Editing an antibody against citrate lyase acyl carrier protein

We start with an antibody Fv whose loops lie across the strands and a helix of its target, the citrate lyase acyl carrier protein from Bacillota. Structures and outcomes alike are computed: a prediction, not an assay, decides each verdict.

The target: MEIKKAAVAGTMESSDVYVEIKPASDIAVQIESVVAQQFGEEIERVVRQVLEENGVKGAHVSLNDKGAVECVIRARVETAIRRGEGERDQ

The starting design: VH: QVQLVQSGAEVKKPGASVKVSCKASGYTFTSSEIHWVRQAPGQGLEWMGYILFYDGVTSYHQNFKDRVTMTRDTSISTAYMELSRLRSDDTAVYYCARENLRDGAGGIMAIWGQGTTVTVSS VL: DIVMSQSPSSLSASVGDRVTITCKSSQSVYNSLLEEYFLAWYQQKPGKSPKLLIYWASNRASGVPDRFSGSGSGTDFTLTISSLQPEDFATYYCQQYVNGYTFGQGTKLEIK

Predicted structure:
């Protein structure tokens, strides 16, 4: 998939993650998390895995994690990817 | 044309639960958030939460998270909101609303259901 | 929660008047990535569902007449109706969606 525009997903609510994505020529991931010291590398790995699984070759992705479990992180990143793709119903 | 059609009015006693449905029609495919918003008589709009229709992942407002459950059934394009341990101040019109993904943000409630009146009285 | 305060709570105006409704947020509703204010306006007529008028503080939704306009920055926003029509009798709500989703308390517009 190609990221065509900036997009956001998720919320700042407890146990959620807020995700920002924008077009870029490379892949870059930035993470702020209430658990960054313990799980920051694992969260980044999950984000990069979701990008790869969706065929995203260029994007800058930022996360603000309020304690989301992995399945929520995956869901919000995928939603951001789909919104950034720009193809949705009218 | 996308439309959201909600289930009919409900009358409940305090302590009961209510489950409101919201069926999408004209819907092709979307990662849309289905939001639930309520409005007590003569009052403003109060956001309760949303469910992402694609994967069923939810986000609830803190005031409701202990009593609300939002679900969906993708095979019939229907979202549900269940509110338990009802009180008289839960009397309201309950709306489902869909965001529009074309703006990249989600949370802009472009399409609204007709509303479901829930009356809680002893 | 980000608190949204609308002013006035109600007003009466005549057909053809220019009407301004204000909305103040307790915190900035700016998103630096999209470079937009995550601020929407809704119209609700009695017995009807809300209808989206404005998003990103100033963008009209599809099918909304051009007499409706939104403006503002920071924490202070306005909805303007440049020439009030009889069908504009309604309650108007602002909403932020930058952090959670909160609505203003509403402004009831009555046509004299």
């Amino acid at each position: 998939m190609e990221i065509k525009k900036a997009a956001v997903a998720g919320t700042m609510e407890s146990s959620d993650v807020y995700v920002e994505i924008k077009p870029a020529s490379d892949i870059a991931v930035q993470i702020e998390s209430v658990v960054a010291q313990q799980f920051g590398e694992e969260i980044e790995r999950v984000v990069r895995q979701v990008l790869e699984e969706n065929g995203v070759k260029g994007a800058h992705v930022s996360l603000n994690d309020k304690g989301a479990v992995e399945c929520v992180i995956r869901a919000r990143v995928e939603t951001a990817i789909r919104r950034g793709e720009g193809e949705r119903d009218q | 044309q996308v439309q959201l059609v909600q289930s009919g009015a409900e009358v409940k006693k305090p302590g009961a639960s209510v489950k409101v449905s919201c069926k999408a029609s004209g819907y092709t495919f979307t990662s849309s958030e289905i939001h639930w918003v309520r409005q007590a008589p003569g009052q403003g709009l109060e956001w309760m939460g949303y469910i992402l229709f694609y994967d069923g992942v939810t986000s609830y407002h803190q005031n409701f998270k202990d009593r609300v459950t939002m679900t969906r059934d993708t095979s019939i394009s229907t979202a549900y909101m269940e509110l338990s341990r009802l009180r008289s101040d839960d009397t309201a019109v309950y709306y489902c609303a869909r965001e529009n993904l074309r703006d990249g943000a989600g949370g802009i409630m472009a399409i609204w259901g007709q509303g479901t009146t829930v009356t809680v009285s002893s | 929660d980000i608190v949204m305060s609308q002013s006035p709570s109600s007003l009466s105006a005549s057909v053809g008047d220019r009407v301004t409704i204000t909305c103040k947020s307790s915190q900035s509703v700016y998103n630096s990535l999209l470079e937009e204010y995550f601020l929407a306006w809704y119209q609700q007529k009695p017995g009807k569902s809300p209808k989206l008028l404005i998003y990103w503080a100033s963008n009209r939704a599809s099918g909304v007449p051009d007499r409706f306009s939104g403006s503002g920055s920071g924490t202070d926003f306005t909805l303007t109706i440049s020439s009030l029509q009889p069908e504009d009798f309604a309650t108007y709500y602002c909403q932020q969606y930058v952090n959670g989703y909160t609505f203003g308390q509403g402004t009831k517009l009555e046509i004299k």

Antibody residues carry HC or LC, for heavy or light chain, and are numbered sequentially along each chain. Residues without a prefix are the target's. On the helix, HC E33 and HC E99 form salt bridges with R83, while HC V57 rests against V72 and A75. On the strand side, LC L33, LC L34 and LC F38 between them cover A6, A7, V8, E20 and K22. Each round edits the best design so far, which we call the reference, and is compared with it.

1. As a result of LC L34→D, predicted affinity toward the target is lost. The leucine lies against A6 and A7, and with aspartate there the antibody can no longer be placed reliably. Two alanines offer a carboxylate little in exchange for the water it sheds, which is the likely cost.

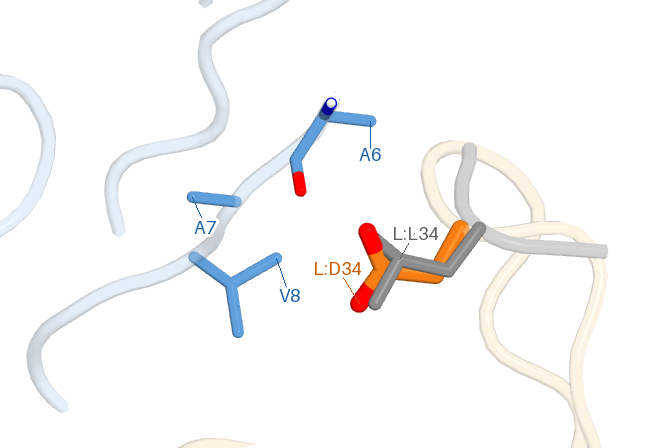
LC L34→D, overlaid on the reference pose near A6, A7 and V8, with the old side chain gray, the new one orange and target residues blue. Each close-up shows one of several predicted models, with close polar atoms joined by dashes; the description keeps to bonds found in a majority of the models.

2. The binder is altered by HC V57→E, and its predicted grip loosens. Valine sits on the helix against V72 and A75, whereas the glutamate variant gives no dependable structure to inspect. We can infer a similar problem: a charge put where the partners are small and nonpolar.

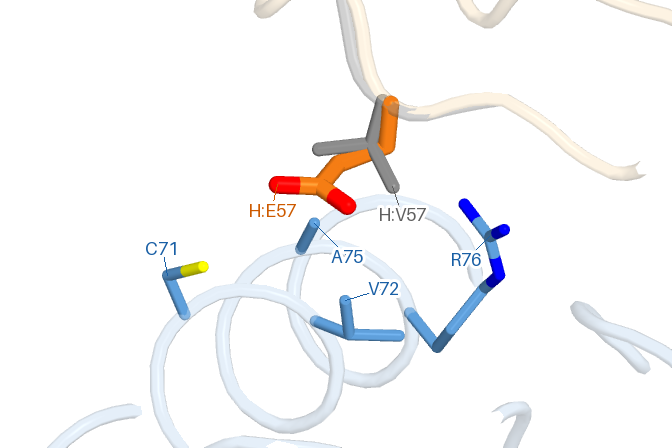
HC V57→E, overlaid on the reference pose near V72, A75 and R76.

3. For HC D55→Y with HC G106→W, the predicted effect on binding is strongly favorable. Both original residues only graze the target. Now the tyrosine lies against A75 and E78, hydrogen bonding to the latter, and the tryptophan spans A7, V8 and R83. The added surface seems to outweigh the loss of backbone hydrogen bonds from HC R102 to K5 and HC G104 to V8, though we cannot divide the credit. Both edits enter the reference.

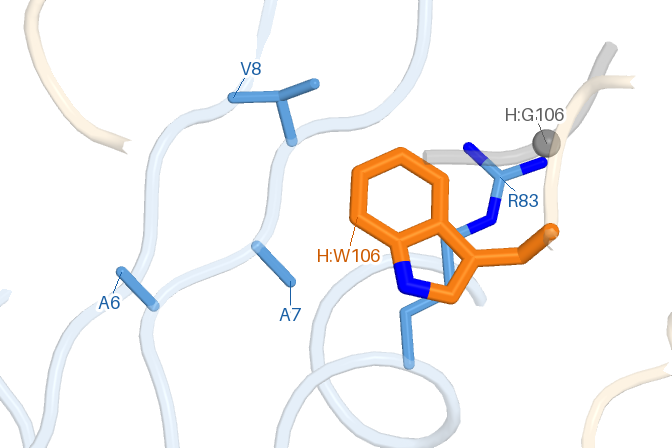
HC G106→W near A7, V8 and R83, with the old binder overlaid on the new pose.

4. With HC L52→N and LC N31→D, predicted affinity is neither gained nor lost. HC N52 makes a hydrogen bond to T79, which leucine only brushes. LC D31 keeps the bond to Y18 but brings a negative charge close to E20. A gain and a penalty may cancel, or both may be small. The reference stands.

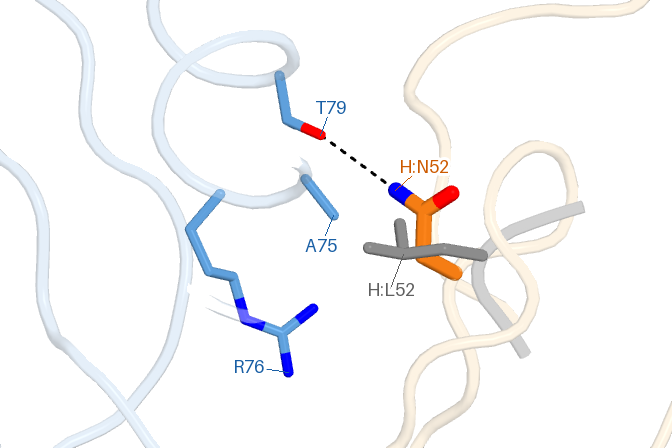
HC L52→N beside A75, R76 and T79.

5. The binder is altered by HC R98→N and HC L101→H, and its modelled grip is loosened. In the reference both positions engage D89, the arginine through a salt bridge and the leucine through packing. Neither replacement holds a steady contact, and HC W106 comes off V8. Giving up these contacts with nothing in return plausibly explains the decline.

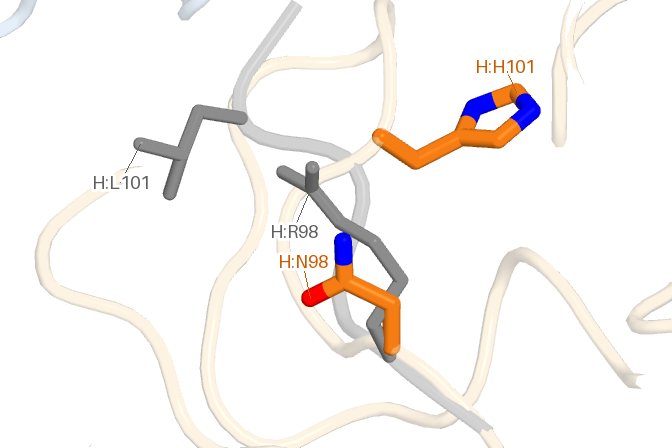
HC R98→N and HC L101→H, with the old binder overlaid on the new pose and no target residue near enough to draw.

6. For HC L101→V, the predicted effect is essentially null. The side chain trades D89 for R88. Elsewhere, HC T30, HC S31 and HC Y50 pick up R82, R83 and T11 respectively, while HC E99 loses its salt bridge and HC W106 leaves A7 and V8. It looks like an even exchange, and the leucine stays.

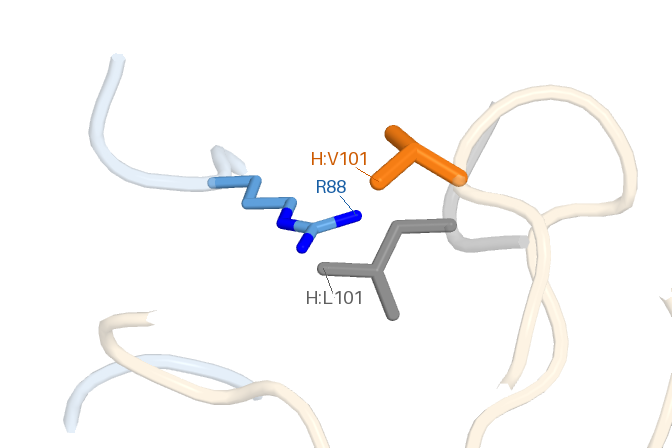
HC L101→V beside R88, with the old binder overlaid on the new pose.

7. As a result of HC L52→D, HC Y55→N and LC L33→F, predicted affinity is gained. HC D52 hydrogen bonds to T79, and HC N55 keeps A75 but releases E78. The phenylalanine retains the leucine's partners and adds V8 and I21. HC Y54 also reaches R82, while the salt bridge from HC R98 to D89 goes. Broader coverage of the strands may help, but no edit is isolated here. All three are carried forward.

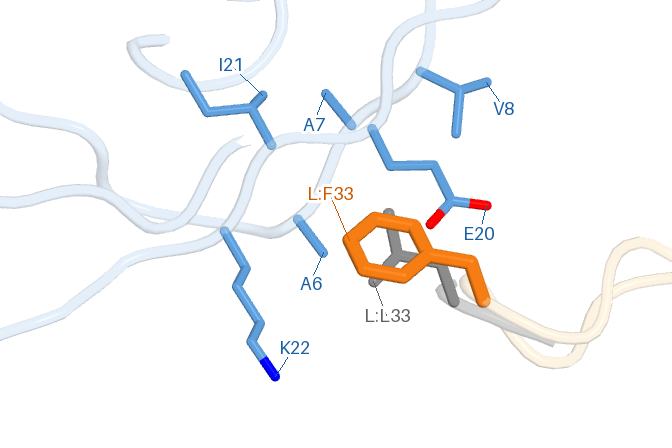
LC L33→F among A6, V8, E20, I21 and K22.

8. The binder is altered by LC F33→W, and its predicted grip tightens. Tryptophan leaves A6 and V8, keeps E20, I21 and K22, and extends to H60, V61 and S62. Its larger ring apparently suits a surface spanning two strands. The whole antibody shifts as well: HC W47 meets E13 and HC Y50 meets T11 and R76, while contacts with A75 and the hydrogen bond to T79 fall away. This becomes the reference.

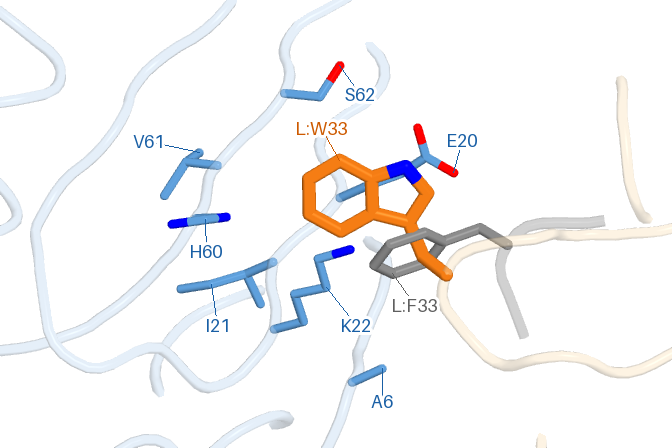
LC F33→W with the target stretches E20 to K22 and H60 to S62.

9. For HC W106→N with LC W33→F, the computed effect on binding is unfavorable. Asparagine keeps R83 and bonds to the backbone of V8, but gives up K5 and A7. Phenylalanine withdraws from the H60 strand, and the antibody shifts. Undoing the previous gain could account for the decline, so we learn little about the asparagine itself.

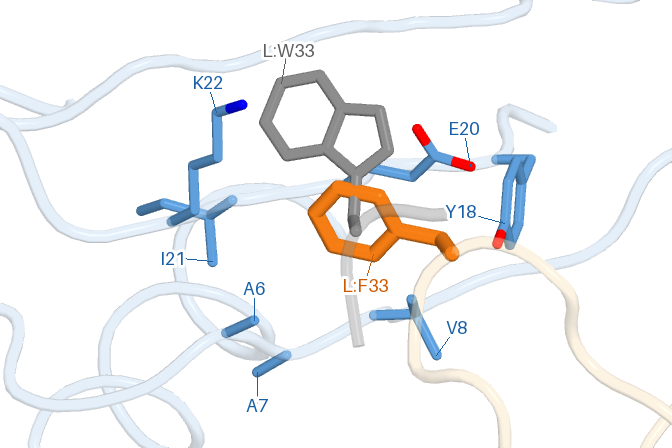
LC W33→F near A6, V8, E20, I21 and K22.

10. As a result of HC N55→I, a great deal of predicted affinity is lost. Asparagine only skims A75 and T79, and isoleucine actually settles against A75, so the local contacts do not explain this. Farther off, HC S59 loses its packing with T11, HC K65 its hydrogen bond to S15, and HC W106 trades K5 for V8. The harm may be indirect.

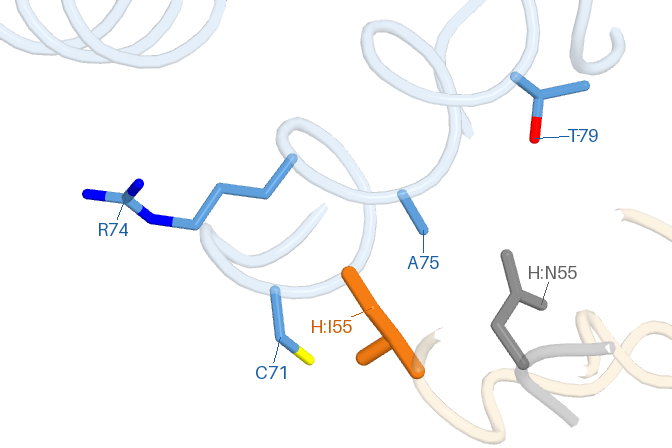
HC N55→I beside C71, R74, A75 and T79.

11. The binder is altered by HC Y27→T, HC E33→Q and HC D52→H, and its modelled grip loosens sharply. HC position 27 stays peripheral. Glutamine reduces a salt bridge with R83 to a hydrogen bond, and histidine bonds to T79. The antibody shifts, pulling HC W47 and HC Y50 off their partners. Removing two negative charges opposite an arginine-rich helix is a reasonable suspect, though the edits are not separated.

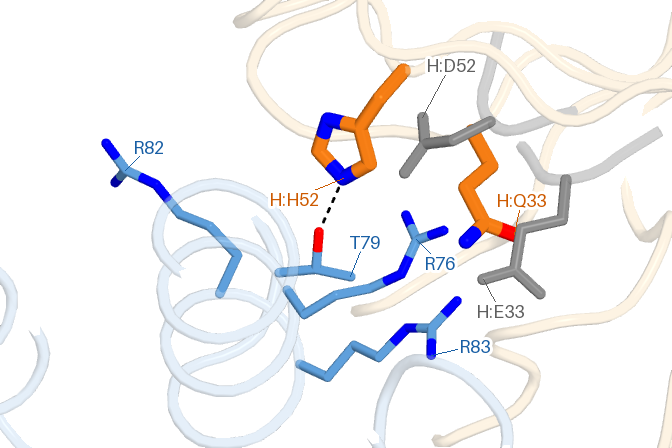
HC D52→H and HC E33→Q facing R76, T79, R82 and R83.

12. For HC Y54→E, the predicted effect on binding is about neutral. Tyrosine leans against R82, and glutamate forms a salt bridge with it. Arginine can partner either an aromatic ring or a carboxylate, and here the two seem interchangeable. The reference keeps its tyrosine.

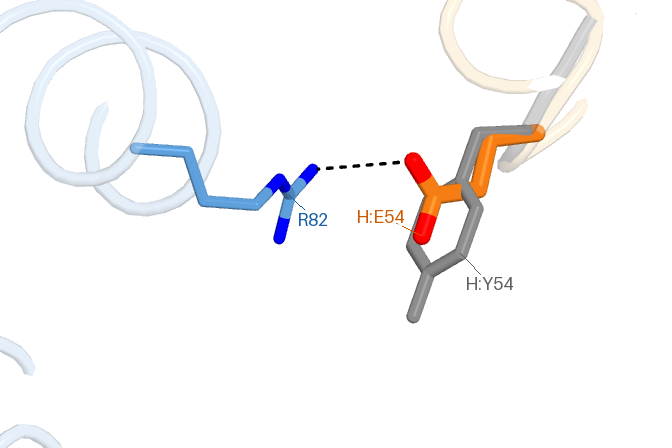
HC Y54→E beside R82.

13. With LC W33→L and LC L34→Y, predicted affinity falls. LC L33 touches A6, E20 and K22 but stops short of the H60 strand. The tyrosine exchanges packing against A6 and A7 for a hydrogen bond to the A6 backbone and contact with V8. Meanwhile LC F38 loses V8, and HC W106 loses K5 and A7. Shorter reach and disturbed neighbors could both contribute.

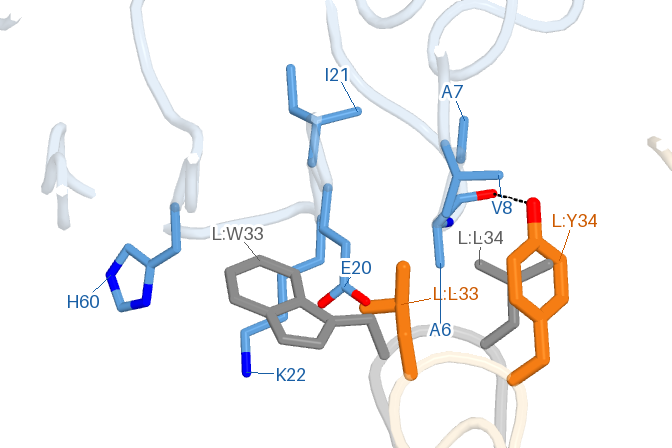
LC W33→L and LC L34→Y near A6 to V8, E20 to K22 and H60.

14. The binder is altered by LC W33→F and LC V98→A, and its grip is expected to loosen. Alanine gives up only a glancing contact with Y18. Phenylalanine again sits toward A6 and V8, and as the antibody shifts, HC W47 and HC Y50 lose their contacts. This is largely round 8 in reverse, which points to the missing tryptophan.

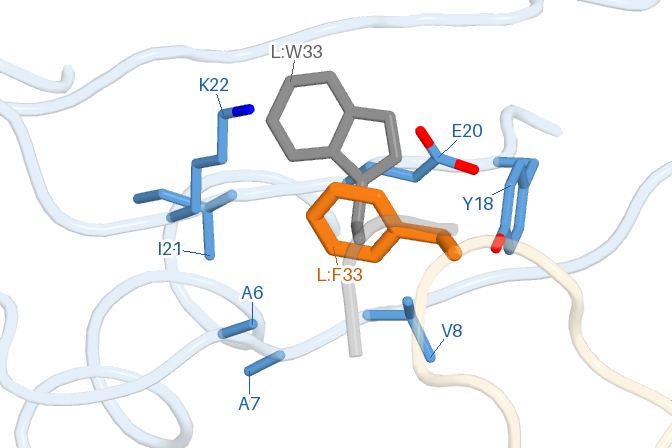
LC W33→F with A6, V8, Y18 and E20 to K22.

15. For HC Y50→R, HC L101→F and LC N31→G together, the predicted effect is strongly unfavorable. In the reference, HC Y50 lies against T11 and R76, HC L101 is marginal, and LC N31 hydrogen bonds to E20. The variant has no trustworthy placement, so we can only reason from chemistry: arginine could repel R76, and glycine has no side chain to offer E20.

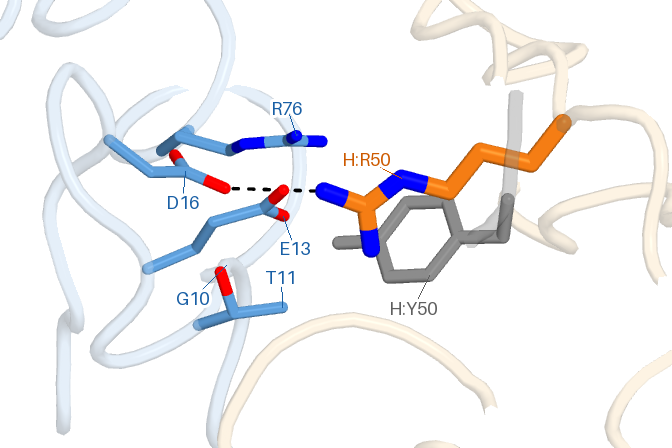
HC Y50→R near T11, E13, D16 and R76.

16. As a result of HC T58→Y, HC E99→Q and LC N31→V, predicted affinity drops steeply. HC position 58 keeps its hydrogen bond to R76, which uses the antibody's backbone. Glutamine, however, forfeits the salt bridge with R83, and valine cannot hydrogen bond to E20. Those polar losses are likely contributors, although HC Y54, HC S59 and HC K65 also lose contacts.

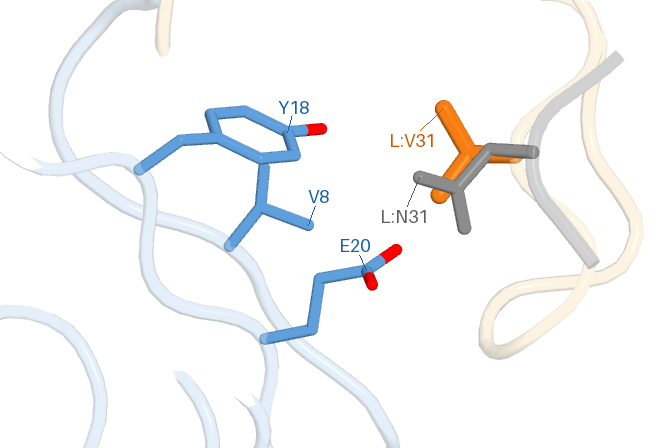
LC N31→V beside V8, Y18 and E20.

17. The binder is altered by HC S59→N and LC V98→S, and its predicted grip is greatly loosened. HC S59 nestles against T11 and hydrogen bonds to both T11 and D16, whereas LC V98 hardly reaches Y18. Neither replacement keeps a steady contact, and HC W47 and HC Y50 let go of E13 and T11. The heavy-chain serine has more to lose, which suggests that its small hydroxyl fits where a longer amide does not.

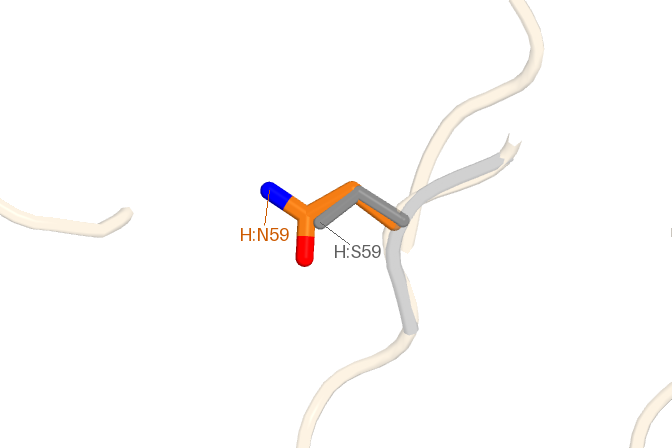
HC S59→N, with the old binder overlaid on the new pose and no target residue near enough to draw.

18. For HC T58→W with HC S59→H, the computed effect on binding is strongly unfavorable. The backbone bond to R76 survives again. Histidine lies against E13 and D16 without the serine's hydrogen bonds, and HC K65 loses its bonds to S14 and S15. Extra bulk probably disrupts the polar network along this target loop, though either edit could be responsible.

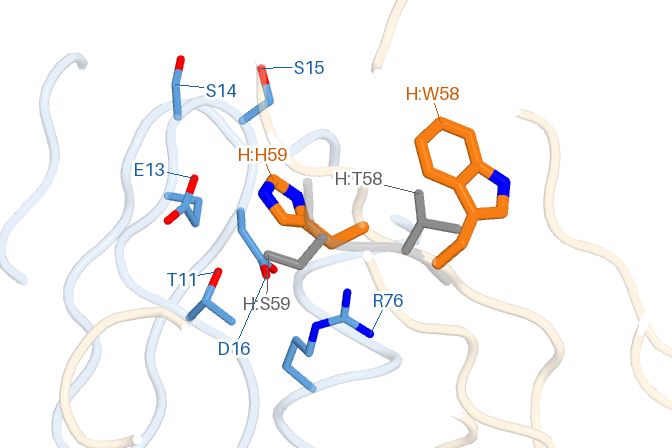
HC T58→W and HC S59→H near T11, E13 to D16 and R76.

The best design overall is the reference from round 8, predicted to bind far better than the start. It carries HC L52→D, HC D55→N, HC G106→W and LC L33→W.

Its sequence: VH: QVQLVQSGAEVKKPGASVKVSCKASGYTFTSSEIHWVRQAPGQGLEWMGYIDFYNGVTSYHQNFKDRVTMTRDTSISTAYMELSRLRSDDTAVYYCARENLRDGAWGIMAIWGQGTTVTVSS VL: DIVMSQSPSSLSASVGDRVTITCKSSQSVYNSWLEEYFLAWYQQKPGKSPKLLIYWASNRASGVPDRFSGSGSGTDFTLTISSLQPEDFATYYCQQYVNGYTFGQGTKLEIK

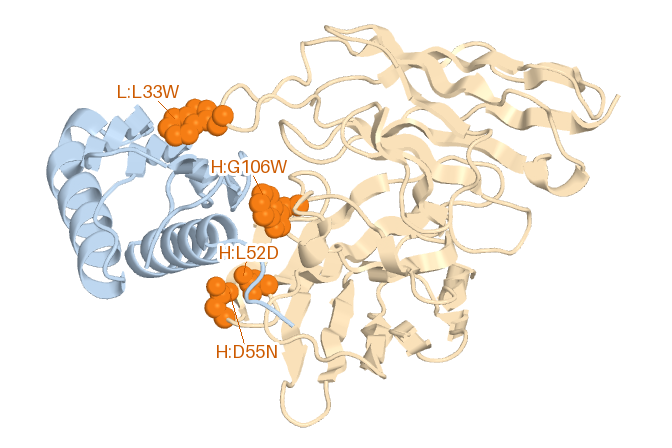
The whole final complex, with the target pale blue, the binder pale orange and side chains that differ from the start as orange spheres.

So what does this target want? On the strand side, the predictions favor broad aromatic surfaces. The clearest case is tryptophan at LC 33, reaching from E20 across to S62. Tryptophan at HC 106, linking A7 to R83, also appears useful, though it is never tested alone. Nearby, they favor leucine at LC 34 against the alanines and, less certainly, a neutral hydrogen-bonding residue at LC 31.

Along the helix, they favor acids at HC 33 and HC 99 for R83, valine at HC 57, and either tyrosine or glutamate at HC 54 for R82. Aspartate at HC 52 and asparagine at HC 55 belong to the best combination despite little direct contact. At the loop from T11 to D16, the preferred arrangement has tyrosine at HC 50 and a small serine at HC 59, supported by HC W47 and HC K65.

The predictions argue against acids facing the nonpolar patches, isoleucine at HC 55, and a smaller side chain at LC 33. On the weaker evidence of combined edits, they also discourage neutralizing the partners of R83, placing arginine at HC 50, or enlarging HC 59.